# Designing a minibinder against a Roadblock/LAMTOR2 domain protein

The target is a Roadblock/LAMTOR2 domain-containing protein from Chloroherpeton thalassium.

Target sequence: MLKNFSEAIALLDAHPSVTGVLLLDTEGLILGSSLSNQERSELLAPTYLSLMIDIYKHMNALDEIANQVCLVQSKQLVLIQPIYDIILVVYTEKKELDELQSKIKAAVSILKAIAQPEF

Starting binder sequence: NIIRSIKDPDDPLLIKLSDSVLKYIKKIDGTELDPYVDEIIIYRDDDGELILLVRIEYEPEEEQ

Every structure and outcome here comes from computation, not from laboratory measurement.

## Step 1: L52F and L53W

What is the verdict on L52F with L53W?

Result: Unfavourable, with weaker predicted binding than the starting design, which remains the current lead.

Both positions lie on the binder strand that pairs with the target's Q68–V72 strand. F52 keeps its backbone hydrogen bonds but trades target I55 for M59 and A66, while W53 adds target L77 to C70 and V72. The rings reach new partners, yet their combined bulk may suit this edge less well than leucine does.

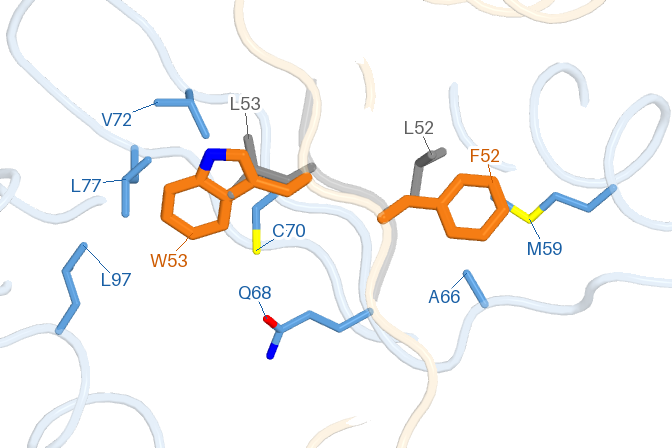
L52F and L53W near target M59, A66, C70, V72 and L77, with old side chains gray, new ones orange and target residues blue. Each close-up shows one of several predicted models, with close polar atoms joined by dashes; the text follows the consensus of the predictions, so the two can differ.

## Step 2: L13A, I25E and I42F

How would you describe the impact of L13A, I25E and I42F?

Result: Strongly negative for predicted binding.

On the binder's helix, A13 gives up leucine's contacts with target H58 and L62, and E25 loses a faint touch on L71 and Q73. Strand residue F42 meets target M59 and E64, but the binder shifts, losing its R44 salt bridge to E64 and some strand pairing. Removing hydrophobic side chains from the helix may unseat it.

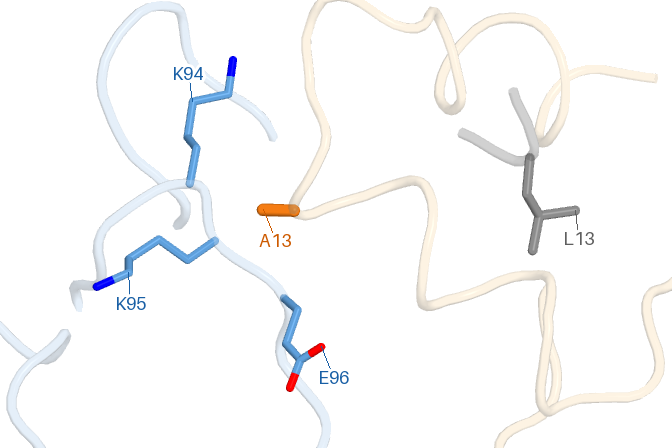
L13A with target K94, K95 and E96, the old binder overlaid on the new pose.

## Step 3: D29F and E49N

Do D29F and E49N cost us anything in binding?

Result: No, predicted binding improves, and this variant becomes the current lead.

Binder D29, at the end of the helix, only grazes target R40 and Q73. F29 settles against target L71, Q73, Q76 and V78, a partly hydrophobic patch that should suit a ring better than a carboxylate. On the pairing strand, N49 touches target N67 just as E49 does. The contacts point toward F29, although the two replacements are not tested separately.

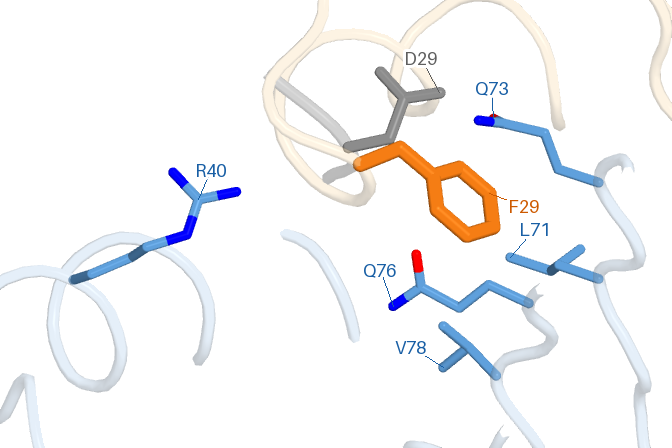
D29F among target R40, L71, Q73, Q76 and V78.

## Step 4: N49Q and R55N

Does the N49Q, R55N variant bind more tightly or more loosely than the current lead?

Result: Far more loosely, by prediction, with no reliable placement on the target.

In the lead, binder N49 rests on target N67 and binder R55 just brushes V72. These modest contacts do not explain so large a loss. Asparagine is generally a poor strand former, so N55 might weaken the pairing strand.

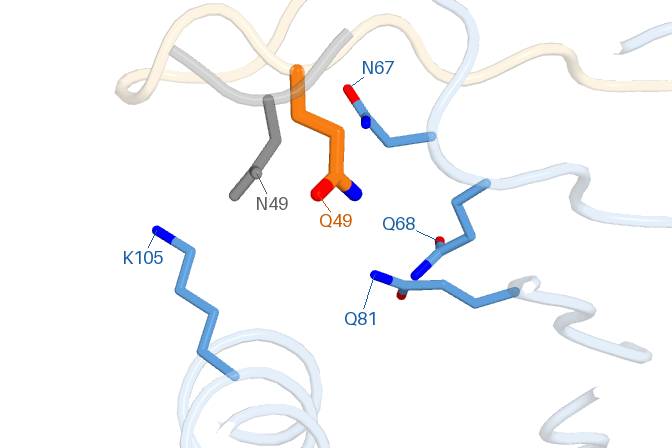
N49Q near target N67, Q68, Q81 and K105.

## Step 5: S20D, K23V and L53F

Would S20D, K23V and L53F be preferred over the current lead?

Result: No, the lead is predicted to bind far better, and the variant finds no dependable binding position.

The lead's helix uses S20 to hydrogen-bond with target H58 and K23 to form a salt bridge with target D54. The variant removes that positive charge and adds a negative one nearby, which could repel D54. It also puts a ring where binder L53 lies on target C70 and V72. Any of these may contribute.

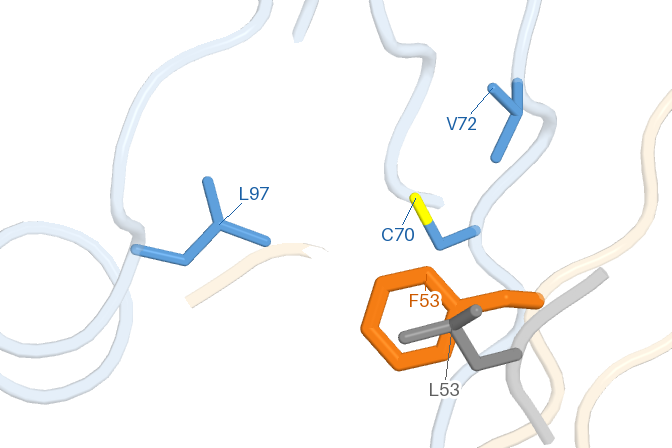
L53F beside target C70, V72 and L97.

## Step 6: S20A, K27V and E32D

What is the verdict on S20A, K27V and E32D?

Result: Neutral. Predicted binding is about the same, so the lead stays.

Binder A20 cannot make serine's hydrogen bond to target H58. Farther along the helix, V27 keeps the backbone bond to target R40 and lies on L43 and T47 instead of L44. Binder loop position 32 has no lasting target contact with either acid. Small gains and losses may cancel, or each change may matter little.

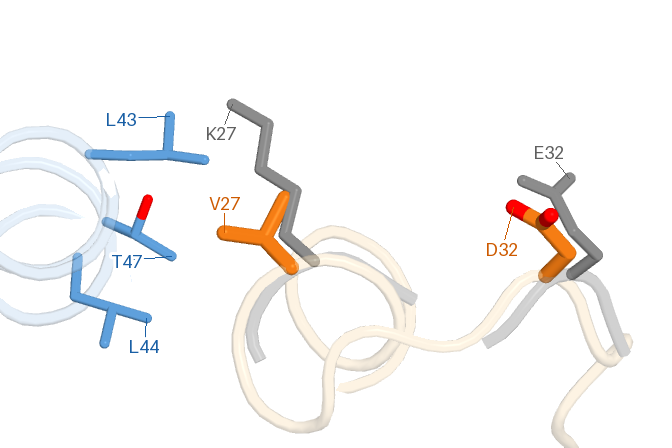
K27V and E32D, with target L43, L44 and T47.

## Step 7: L13I, K23I and K27P

How would you describe the impact of L13I, K23I and K27P?

Result: Strongly negative in the prediction, with no trustworthy arrangement of the complex.

All three lie in the binder's helix, where the lead's L13 touches target L62, K23 pairs with D54, and K27 meets R40 and L44. Isoleucine cannot keep the salt bridge, and proline lacks the amide hydrogen that a regular helix needs. A distorted helix is a plausible cause, though unproven.

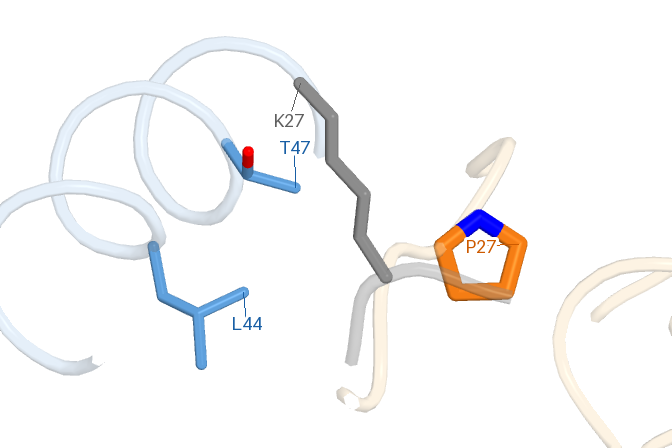
K27P near target L44 and T47, the variant overlaid on the earlier design's pose.

## Step 8: K16A, K27I and P35F

Do K16A, K27I and P35F cost us any binding?

Result: No, the variant gains predicted binding and becomes the current lead, carrying all three forward along with F29 and N49.

Binder A16 still touches target H58 and adds a backbone hydrogen bond to it. I27 keeps its backbone bond to target R40 and covers L43 and T47, while neighbouring I28 gains target L71 and a backbone bond to Y91. Strand residue F35 only skims target Q73. Replacing long, charged lysines with nonpolar residues may seat the helix better, and losing proline may steady the strand.

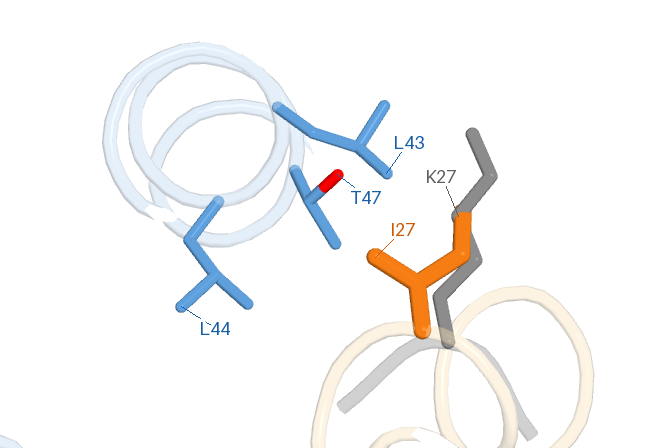
K27I beside target L43, L44 and T47.

## Step 9: I42V and I56D

With I42V and I56D, is binding tighter or looser?

Result: Much looser than the current lead, as modelled.

Binder V42 retains isoleucine's contact with target M59. On the pairing strand, D56 keeps its backbone bonding to target V72 but leaves L71 for Q73. Putting a charge where isoleucine covered a leucine is the likelier problem, which suggests that backbone pairing needs hydrophobic support.

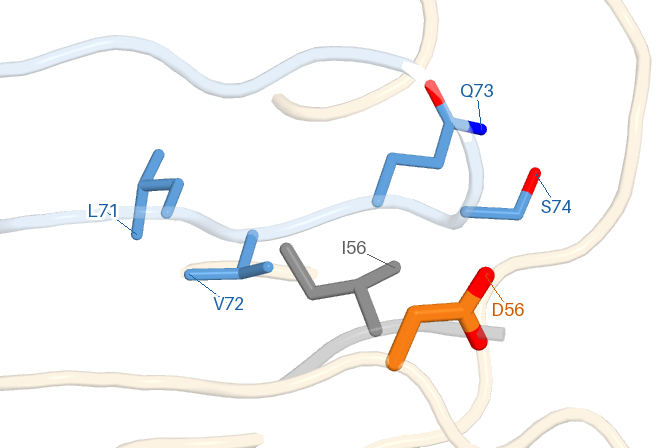
I56D near target L71, V72, Q73 and S74.

## Step 10: L53I and R55E

Would L53I with R55E be preferred over the current lead?

Result: No, neither is predicted to bind better, and the lead stays.

Binder I53 touches target C70 and V72 more lightly than leucine does, while E55 leans more firmly on V72 than arginine. The salt bridge from binder D47 to target K105 also disappears. In this combination, neither that bridge nor a positive charge at binder position 55 seems essential.

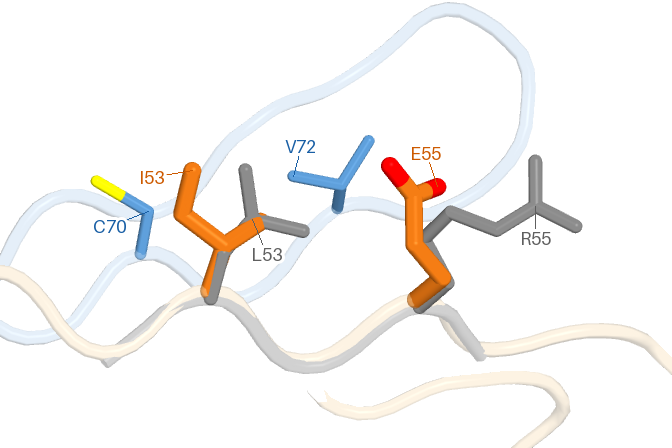
L53I and R55E beside target C70 and V72.

## Step 11: I28L, R44V and R55Q

What is the verdict on I28L, R44V and R55Q?

Result: Unfavourable, with a drop in expected binding.

Binder L28 keeps target R40 and Y48 and picks up T47, but loses L71 and the backbone bond to Y91. Its neighbour F29 comes away from target Q76 and V78. V44 gives up the salt bridge to target E64, while Q55 rests on V72. Either the rearranged helix end or the missing charge pair could account for the drop.

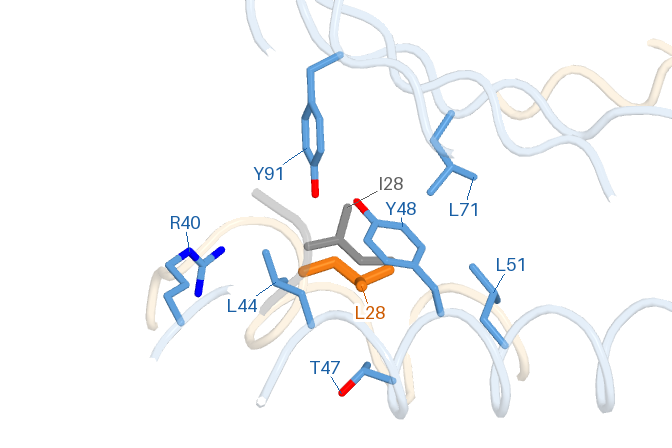
I28L among target R40, T47, Y48, L71 and Y91.

## Step 12: I42F and L53I

How would you describe the impact of I42F and L53I?

Result: Negligible for predicted binding, so the lead stays.

Binder F42 keeps target M59 and extends to L62, while I53 again loosens contact with C70 and V72. There appears to be room for a ring at binder position 42. Although the background differs, this suggests that step 2's loss owes more to L13A or I25E.

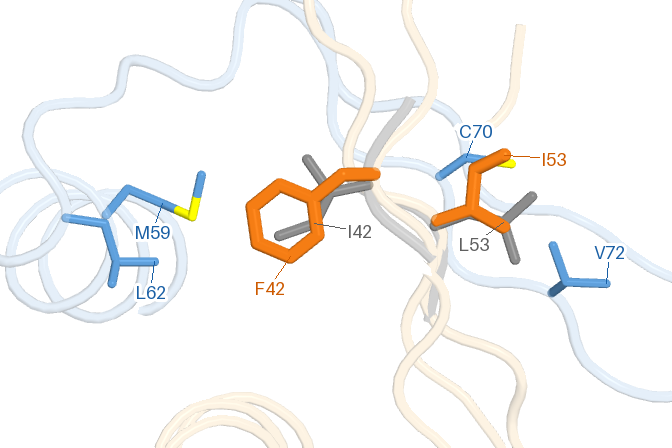
I42F and L53I with target M59, L62, C70 and V72.

## Step 13: Y24F, F35M and R44M

Do Y24F, F35M and R44M cost us anything?

Result: Yes, some predicted binding is lost.

Binder F24 still lies across target T47, S50 and L51, but without a hydroxyl it cannot hydrogen-bond to D54. M44 loses the salt bridge to target E64, and M35 loses a light touch on Q73. As in step 11, removing R44 accompanies a decline, though here both of the target's acidic partners lose a bond.

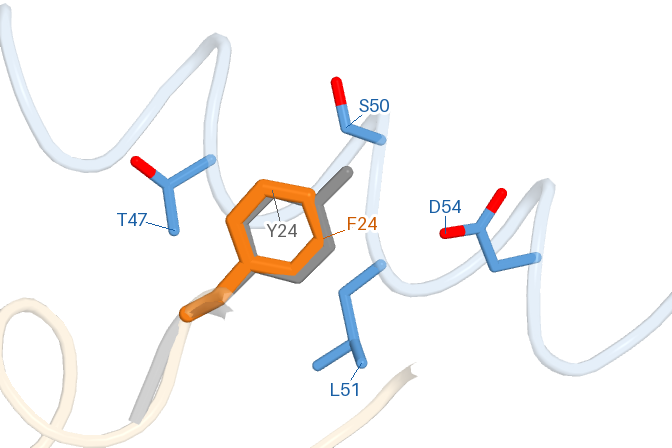
Y24F against target T47, S50, L51 and D54.

## Step 14: G30E and F35H

Does the G30E, F35H variant hold the target more tightly or more loosely?

Result: Far more loosely, according to the prediction.

Binder G30 and F35 only graze target R40 and Q73, and neither replacement keeps a stable contact. The binder moves, pulling A16 and L17 off target H58 and bringing its own D11 near the like-charged target E64. Glycine may allow a turn after the helix that glutamate resists, or histidine may support the fold less well than phenylalanine.

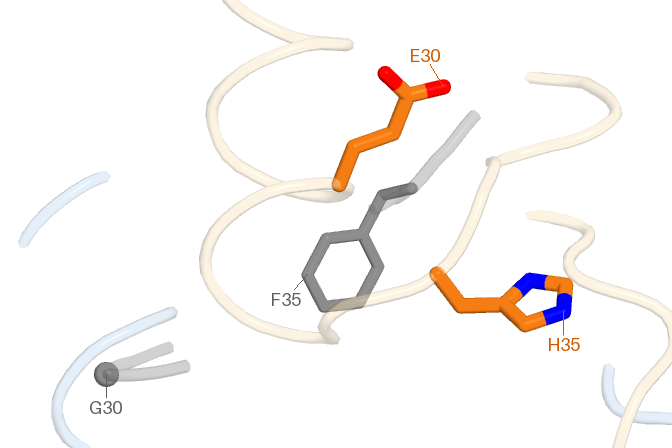
G30E and F35H, with the old binder overlaid on the new pose and no target residue close enough to draw.

## Step 15: F29Y and F35I

Would F29Y with F35I be preferred for engaging the target?

Result: No, the current lead is expected to bind better.

Binder Y29 gains a hydrogen bond to the backbone of target L71 and keeps Q73, but loses Q76 and V78. I35 has no persistent target contact. Satisfying the new hydroxyl may draw the ring off its patch, although the change at position 35 could also matter.

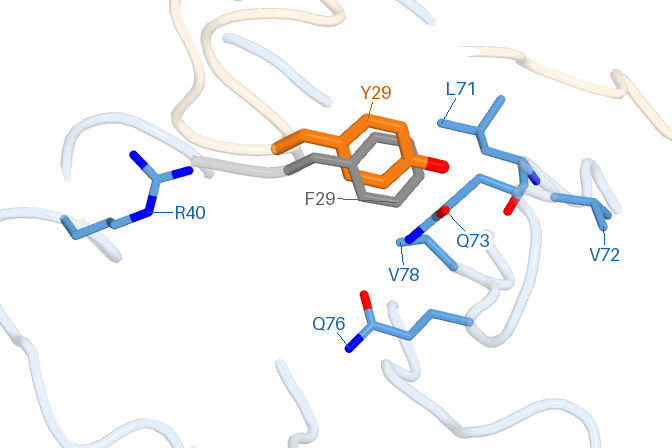
F29Y near target L71, Q73, Q76 and V78.

## Step 16: V21L, I25V and L50K

What is the verdict on V21L, I25V and L50K?

Result: Unfavourable, with weaker computed binding.

In the binder's helix, L21 moves from target L71 to L51 and I55, and V25 loses a slight contact with L71. On the pairing strand, K50 keeps its backbone bonds and gains a salt bridge to target E64. That bridge does not rescue the combination, perhaps because L71 is less well covered and binder L52 also leaves target I55.

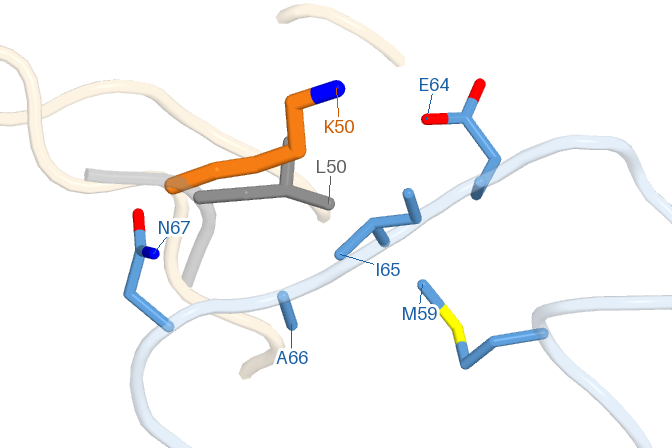
L50K near target M59, E64, I65, A66 and N67.

## Step 17: L17H and S20H

How would you describe the impact of L17H and S20H?

Result: Strongly negative for modelled binding.

Binder H17 keeps leucine's contact with target H58 and adds a hydrogen bond. H20 touches target D54 and H58 but loses serine's hydrogen bond, and binder A16 loses its backbone bond to H58. Since alanine is tolerated at position 20 in step 6, crowding or the loss of hydrophobic L17 is a likelier explanation than the missing serine bond.

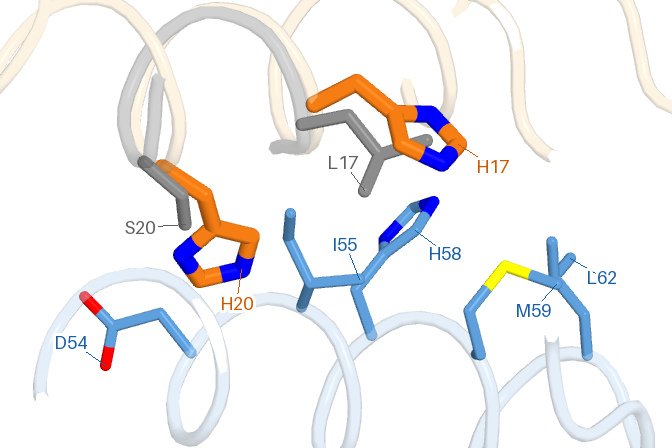
L17H and S20H near target D54, I55, H58, M59 and L62.

## Step 18: A16K and I27K

Do A16K and I27K cost us anything in binding?

Result: Yes, predicted binding falls.

This restores the two lysines replaced in step 8 while keeping F35. Binder K16 loses the backbone bond to target H58, K27 loses L43 and T47, and I28 loses its bond to target Y91. A16 and I27 therefore appear to help as a pair, though their separate shares remain unknown.

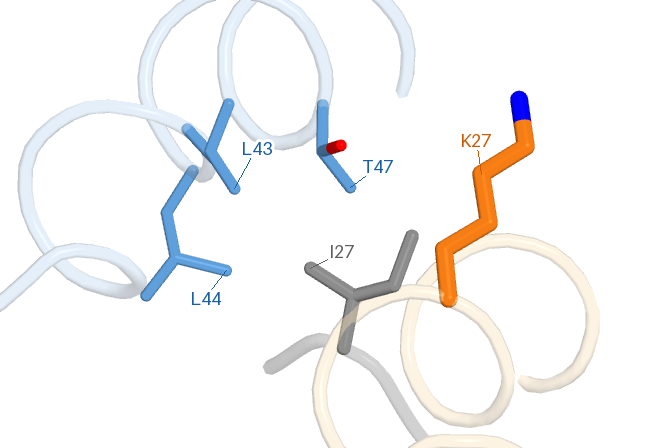
I27K beside target L43, L44 and T47.

## The final design

The best design overall comes from step 8. It carries K16A, K27I, D29F, P35F and E49N, has a confidently modelled interface, and is predicted to bind better than the start.

Final binder sequence: NIIRSIKDPDDPLLIALSDSVLKYIKIIFGTELDFYVDEIIIYRDDDGNLILLVRIEYEPEEEQ

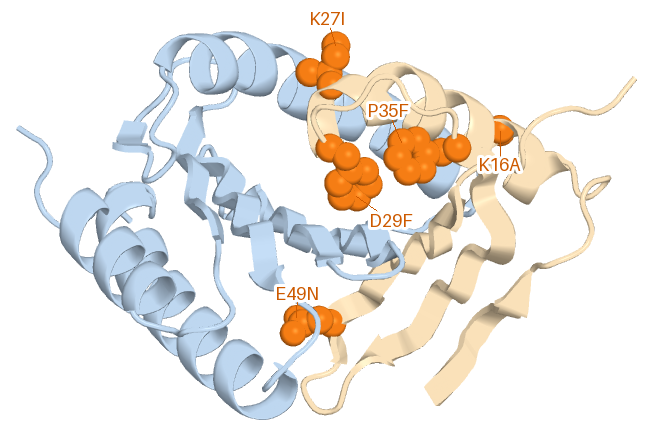
The final complex, with the target pale blue, the binder pale orange and side chains that differ from the start as orange spheres.

## What this target wants from a binder

Every step changes several residues, so preferences at single positions are inferences.

The predictions favor a binder strand whose positions 50, 52, 54 and 56 pair through the backbone with target N67–V72, supported by aliphatic side chains. Binder V21, I28, V54 and I56 together cover target L71. Position 53 accepts leucine or isoleucine, and position 42 accepts isoleucine or phenylalanine against target M59.

Along the binder's helix, they favor L13 against target L62, and hydrophobic L17 with small residues at 16 and 20 around target H58. The helix should end in nonpolar side chains: I27 on target L43 and T47, I28 on Y48, and F29 on Q73, Q76 and V78. Binder Y24 and R44 are worth keeping for their bonds to target D54 and E64.

The predictions argue against combinations that put charge at 56, rings at 52 and 53, histidines at 17 and 20, or proline in the helix. Variants that replace G30 or F35 also fare worse, despite those residues' slight contacts. A new hydrogen bond or salt bridge is not enough when hydrophobic packing is lost along with it.